A binder at this site has to cover hydrophobic side chains that lie among charged ones. The mostly helical surface presents isoleucine, methionine and prolines alongside several acidic residues and a lysine. Burying the nonpolar groups is generally favorable, but stripping water from a charge is costly unless the binder supplies a partner for it.

The target is a stress responsive alpha-beta barrel domain protein from Bacillota: MIQHIVMFKFKESANGKTKAENLREAKEKMMALKDQIPEIQEMEVHFAAEGAAPTNYDYILVSKFNNMEELAIYQKHPAHVAFGKFVTELREPDGRACMDYVL

The starting binder is a nanobody (VHH): EVQLVESGGGVVQPGGSLRLSCAASGFSIRKNVMYWYRQAAGIERELIASISRGGDAFYVDSVKGRFTISRDNSENTMYLQMNSLRAEDTGLYYCAALVVRVEGGRYDADLYWGQGTLVTVSS

A model of the two together, with the target as the first chain:
Amino acid sequence: MIQHIVMFKFKESANGKTKAENLREAKEKMMALKDQIPEIQEMEVHFAAEGAAPTNYDYILVSKFNNMEELAIYQKHPAHVAFGKFVTELREPDGRACMDYVL
Amino acid sequence: EVQLVESGGGVVQPGGSLRLSCAASGFSIRKNVMYWYRQAAGIERELIASISRGGDAFYVDSVKGRFTISRDNSENTMYLQMNSLRAEDTGLYYCAALVVRVEGGRYDADLYWGQGTLVTVSS
């Protein structure tokens, strides 16, 4: 099993919406991928706790895949590519961190 | 190299059935995820069904219960059985594949598309 962890730092506003609005929309779009992409074994999205350090990330994806091949299939899925373009407009340019590890 | 060729499109009356085929070459459909997409006039191409390497099928709500995705690994061909067709099913149907490759010990995948086959549902 592969654990796929992604964190985003969002801009304070983007696309005419606040950070809070953009976080909710990004979570909805991300969770919709779970229905479309059967390679996703588990997927959770969470936001930063109120009162967390302001320099911390705002958004975390915690997801699980059978292996690195299926992770690659997920990452290149057209729906995921579209999500990636969408979230890039919302996050800081250097506001993405990712780690993949074996379970 | 990698090619996907759809066939089986045509004109059918509402309530009718069609079976689409997607013949693959240059890779094994058994080892890769296969997709069916549909494009109606004025709308972007949308995923309607997929089949995983393990044989798990996904369907969008609008086709669930009416369409069935399947594959024949010996013929390297994927199918879409479309039953109870409706006018809103009219569109260009594409097969697609994410073909996994390994380069330097790293996994990646490339998306390939067929040319599309037209389905028209009209009386």

All structures and binding effects here are computed, not measured, and may be mistaken. Positions are numbered sequentially along each chain, without an antibody numbering scheme.

In the starting model, the binder's CDR1 sets V33 against target I73 and Y35 against target H77, while framework Y37 meets target P78. In CDR2, S52 touches target P38, F58 covers target D35 and Q36, and R53 forms salt bridges with target E69 and E70. CDR3 runs along the target from M68 to P78. Each step edits the best design so far, called the parent sequence.

## Step 1: Positions 58, 100 and 109

Under F to D at position 58, V to K at position 100 and A to L at position 109, the interface is predicted to become much weaker. In the parent sequence, F58 covers target D35 and Q36, and in CDR3, V100 touches target E69 and I73 while A109 meets target K76. The variant has no reliable pose, so explanations are tentative, but an aspartate beside target D35 may be repelled. The edits are dropped.

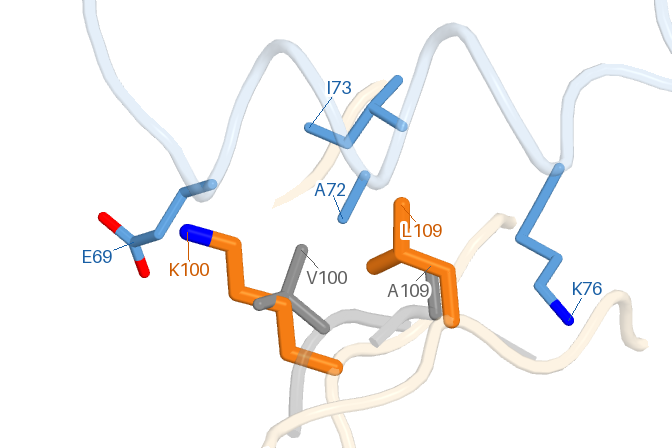
A to L at position 109 and V to K at position 100, overlaid on the parent pose near target E69, I73 and K76, with old side chains gray, new ones orange and target residues blue. Only one of the repeated predictions is pictured each time, with dashes for its possible hydrogen bonds; the text follows the consensus of the predictions, so the two can differ.

## Step 2: Positions 100 and 111

With V to R at position 100 and L to V at position 111, predicted affinity falls sharply. The contacts of V100 with target E69 and I73, and of CDR3's L111 with target P78, give way to an uncertain pose. Arginine could in principle pair with the glutamate, but may be too long and polar for a spot beside isoleucine. The parent sequence stands.

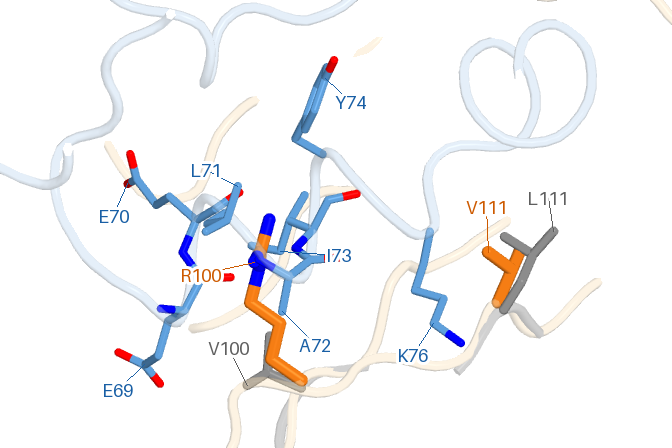
V to R at position 100 and L to V at position 111, overlaid on the parent pose near target E69, I73 and K76.

## Step 3: Positions 35, 53 and 111

Following Y to T at position 35, R to K at position 53 and L to M at position 111, the nanobody is expected to bind more weakly. T35 loses the tyrosine's contact with target H77, although M111 still meets target P78. Where R53 bridges target E69 and E70 and leans on target I73, K53 keeps only the E69 bridge. This suggests that charge alone cannot replace arginine's broad guanidinium group. None of the edits is kept.

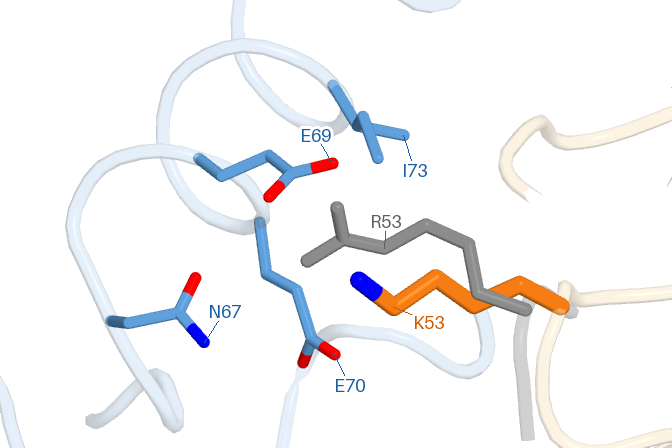
R to K at position 53, near target E69, E70 and I73.

## Step 4: Positions 53 and 108

For R to W at position 53 and D to W at position 108, the predicted verdict is much worse binding. The parent sequence pairs R53 with target E69 and E70, and CDR3's D108 with target K76. Tryptophan can form none of these salt bridges, which may be why the variant finds no dependable placement. It is discarded.

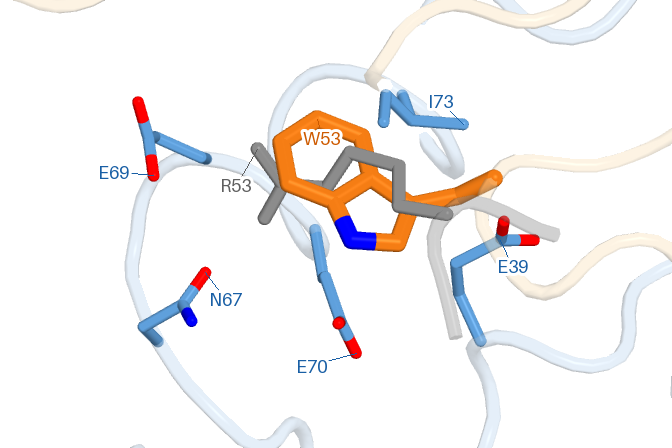
R to W at position 53, beside target E69, E70 and I73.

## Step 5: Positions 33, 35 and 111

Computed against the parent sequence, V to N at position 33, Y to H at position 35 and L to N at position 111 are negative for binding. The original residues rest on target I73, H77 and P78, respectively, and the new contacts are uncertain. Making all three more polar probably sacrifices hydrophobic packing, though no single edit can be blamed. The set is dropped.

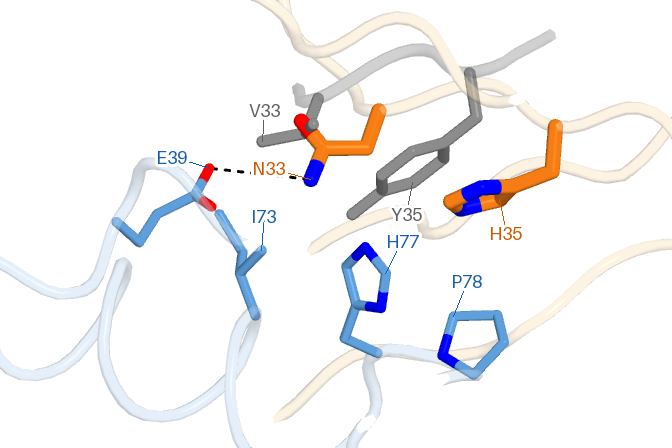
V to N at position 33 and Y to H at position 35, near target E39, I73, H77 and P78.

## Step 6: Positions 35, 100 and 107

Under Y to H at position 35, V to E at position 100 and Y to W at position 107, the modelled interface becomes weaker. Beforehand, Y35 meets target H77, V100 meets target E69 and I73, and CDR3's Y107 meets target M68 and E69. No trustworthy pose emerges afterward, but repulsion between binder E100 and target E69 is a plausible cost. The parent sequence is unchanged.

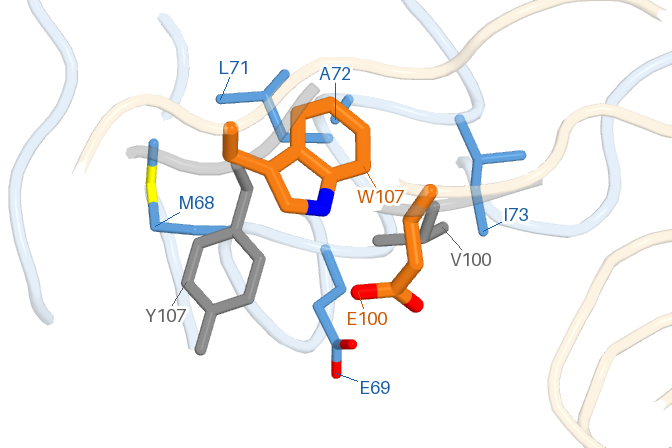
Y to W at position 107 and V to E at position 100, overlaid on the parent pose near target M68, E69 and I73.

## Step 7: Positions 33 and 100

With V to I at position 33 and V to A at position 100, computed affinity falls. Both valines touch target I73, and the edits enlarge one while shrinking the other. The variant's contacts are unresolved, but since both positions stay nonpolar, shape seems to matter around this isoleucine. Both valines remain.

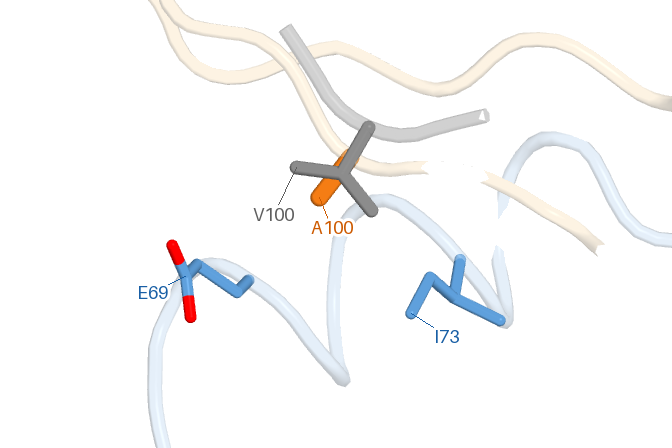
V to A at position 100, near target E69 and I73.

## Step 8: Positions 58, 98 and 107

Following F to N at position 58, L to V at position 98 and Y to F at position 107, the nanobody is predicted to bind far more weakly. The edits remove the ring over target D35 and Q36, shorten a CDR3 side chain touching target I73 and K76, and take the hydroxyl from the ring on target M68 and E69. Lost packing is a likely cause, though the pose is too uncertain to show it. The variant is set aside.

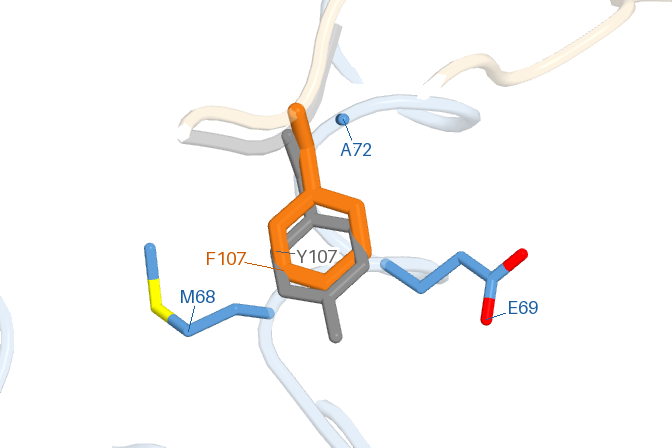
Y to F at position 107, near target M68, E69 and A72.

## Step 9: Positions 58 and 109

For F to S at position 58 and A to Y at position 109, the computed verdict is greatly worsened binding. The variant cannot be placed reliably. Serine presumably covers less of target D35 and Q36 than phenylalanine does, while tyrosine may crowd the spot where alanine meets target K76. Neither edit is kept.

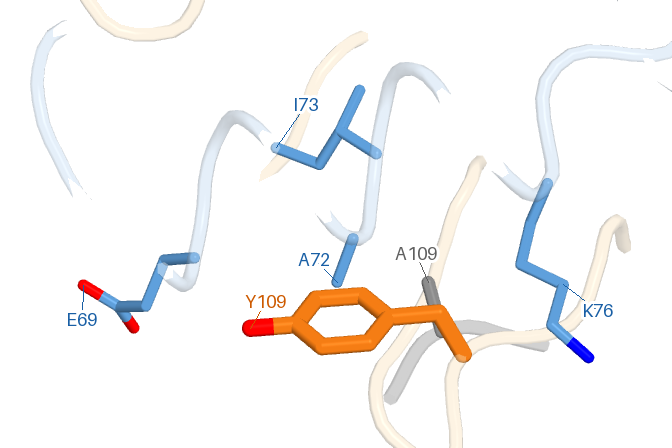
A to Y at position 109, overlaid on the parent pose near target A72, I73 and K76.

## Step 10: Positions 33 and 54

Compared with the parent sequence, V to N at position 33 and G to R at position 54 are predicted to be positive for binding. N33 trades valine's packing against target I73 for a hydrogen bond to target E39. In CDR2, where glycine has no lasting contact, R54 forms a salt bridge with target E70. Binder R53 loses its contact with target I73, but the new partners for acidic residues apparently outweigh the lost packing.

N33 also appears in the losing set of step 5, a reminder that a combined result is not a verdict on each edit. Both edits enter the parent sequence.

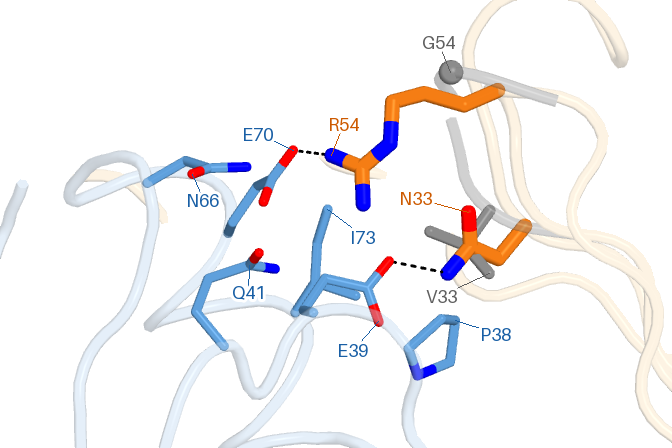
V to N at position 33 and G to R at position 54, near target E39, E70 and I73.

## Step 11: Positions 54 and 58

Under R to A at position 54 and F to Q at position 58, the interface is expected to become much weaker. A54 gives up the salt bridge to target E70. Q58 still touches target Q36 and forms a hydrogen bond to the backbone of target D35, but this seems poor compensation for losing both a charge pair and an aromatic ring. R54 and F58 stay.

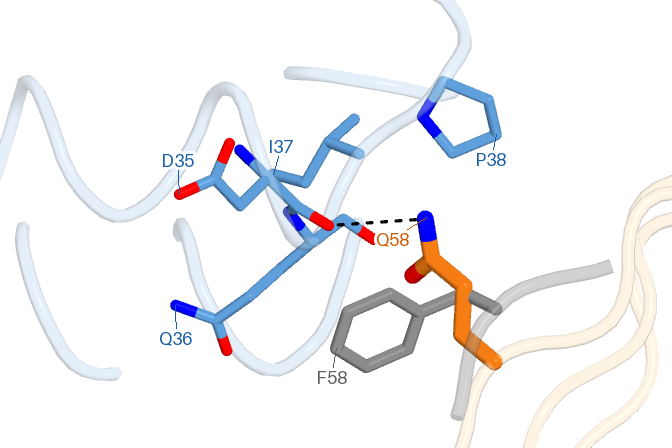
F to Q at position 58, near target D35, Q36 and P38.

## Step 12: Positions 58 and 98

With F to L at position 58 and L to I at position 98, predicted affinity falls steeply. L58 touches target P38 instead of D35 and Q36, while I98 keeps target I73 and K76 and adds H77. Elsewhere, binder A109 gains a contact with target A72, but binder D108 loses its salt bridge to target K76. Even conservative edits may therefore shift an interface enough to break a charge pair. Both are dropped.

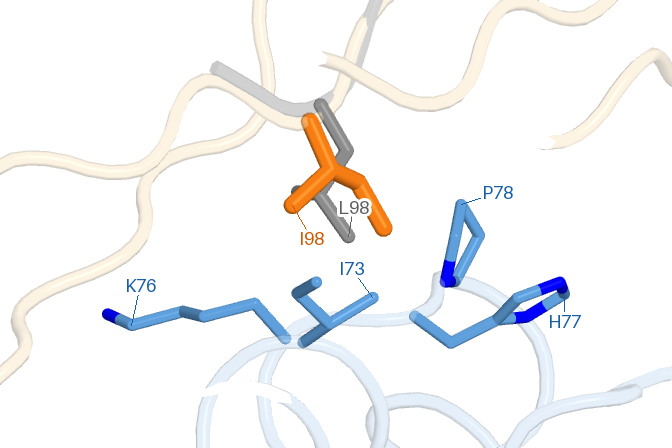
L to I at position 98, near target I73, K76 and H77.

## Step 13: Positions 53 and 98

Following R to E at position 53 and L to Y at position 98, the modelled nanobody binds far more weakly. Its placement is uncertain, but E53 would face target E69 and E70, probably turning attraction into repulsion. Tyrosine may also be too bulky for leucine's place against target I73 and K76. The parent sequence holds.

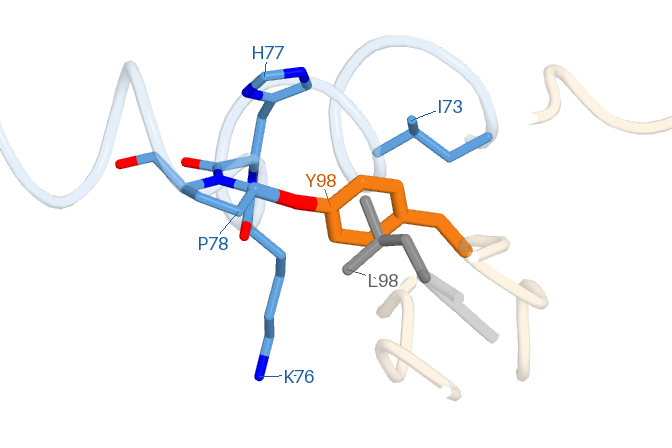
L to Y at position 98, near target I73, K76 and H77.

## Step 14: Positions 33, 58 and 106

For N to T at position 33, F to W at position 58 and R to I at position 106, the predicted verdict is improved binding. T33 gives up the hydrogen bond and only grazes target E39 and I73. W58 keeps target Q36 but loses D35, and CDR3 position 106 has no persistent contact before or after.

These local contacts do not explain the gain. Binder R53 does acquire packing against target E70 and I73, so the benefit may be indirect. All three edits are carried forward.

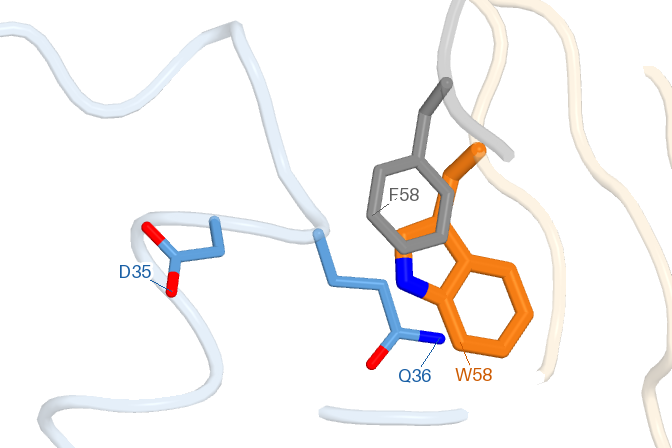
F to W at position 58, near target D35 and Q36.

## Step 15: Positions 53 and 107

Computed against the parent sequence, R to S at position 53 and Y to N at position 107 are strongly negative for binding. No credible pose results. Serine cannot reproduce arginine's salt bridges to target E69 and E70, and asparagine offers less surface than tyrosine to target M68 and E69, so both losses may contribute. The edits are discarded.

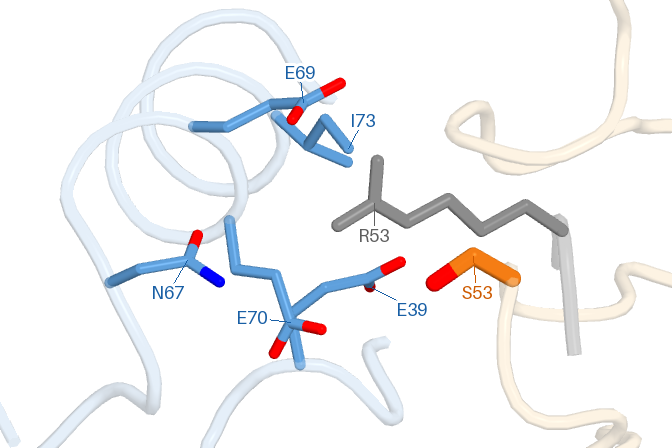
R to S at position 53, near target E69, E70 and I73.

## Step 16: Positions 56 and 107

Under D to I at position 56 and Y to W at position 107, the interface is predicted to become stronger. Both positions keep their partners: target P38 for I56 in CDR2, and target M68 and E69 for W107. Binder R53 and V100 stop packing against target E69, although the R53 salt bridge survives.

Isoleucine plausibly suits a proline ring better than aspartate does, and it removes a negative charge near an acidic surface. Tryptophan offers a broader face, but it also appears in the losing set of step 6, so its own contribution is unknown. Both edits are kept.

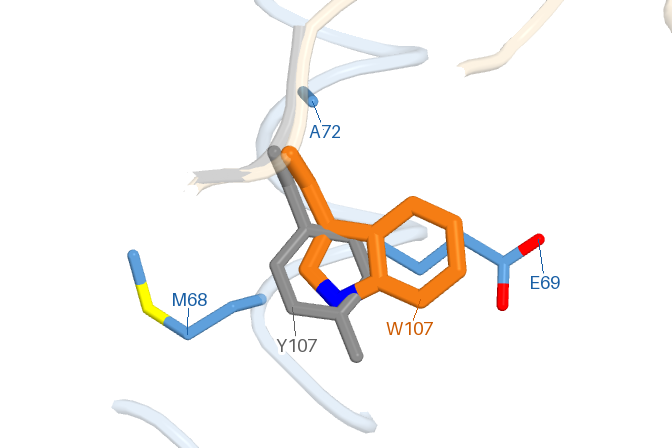
Y to W at position 107, near target M68, E69 and A72.

## What the predictions favor

The best design comes from step 16 and is predicted to bind far better than the start. It carries T33, R54, I56, W58, I106 and W107.

Its sequence is: EVQLVESGGGVVQPGGSLRLSCAASGFSIRKNTMYWYRQAAGIERELIASISRRGIAWYVDSVKGRFTISRDNSENTMYLQMNSLRAEDTGLYYCAALVVRVEGGIWDADLYWGQGTLVTVSS

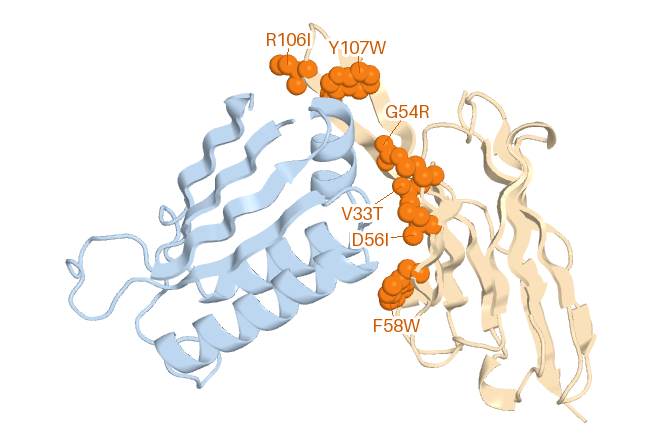
The whole final complex, with the target pale blue, the binder pale orange and side chains that differ from the start as orange spheres.

Every step combines edits, so preferences at single positions are inferences. The predictions favor charges that meet specific partners: arginines at binder positions 53 and 54 facing the target's E69 and E70 pair, and aspartate at 108 facing target K76.

Around these, they favor well-fitted nonpolar surface. That means large aromatics at binder positions 58 and 107, against target Q36 and M68 respectively, and isoleucine at 56 against target P38. Binder L98 and V100 cover target I73, the small A109 sits against target K76, and Y35, Y37 and L111 gather around target P78. Position 33 accommodates a small polar side chain.

The edits to avoid are those that appear only in designs with weaker predicted binding: replacing R53, R54 or D108, removing the aromatic ring at 58, charging or shrinking position 100, reshaping L98, enlarging A109, and exchanging Y35 or L111.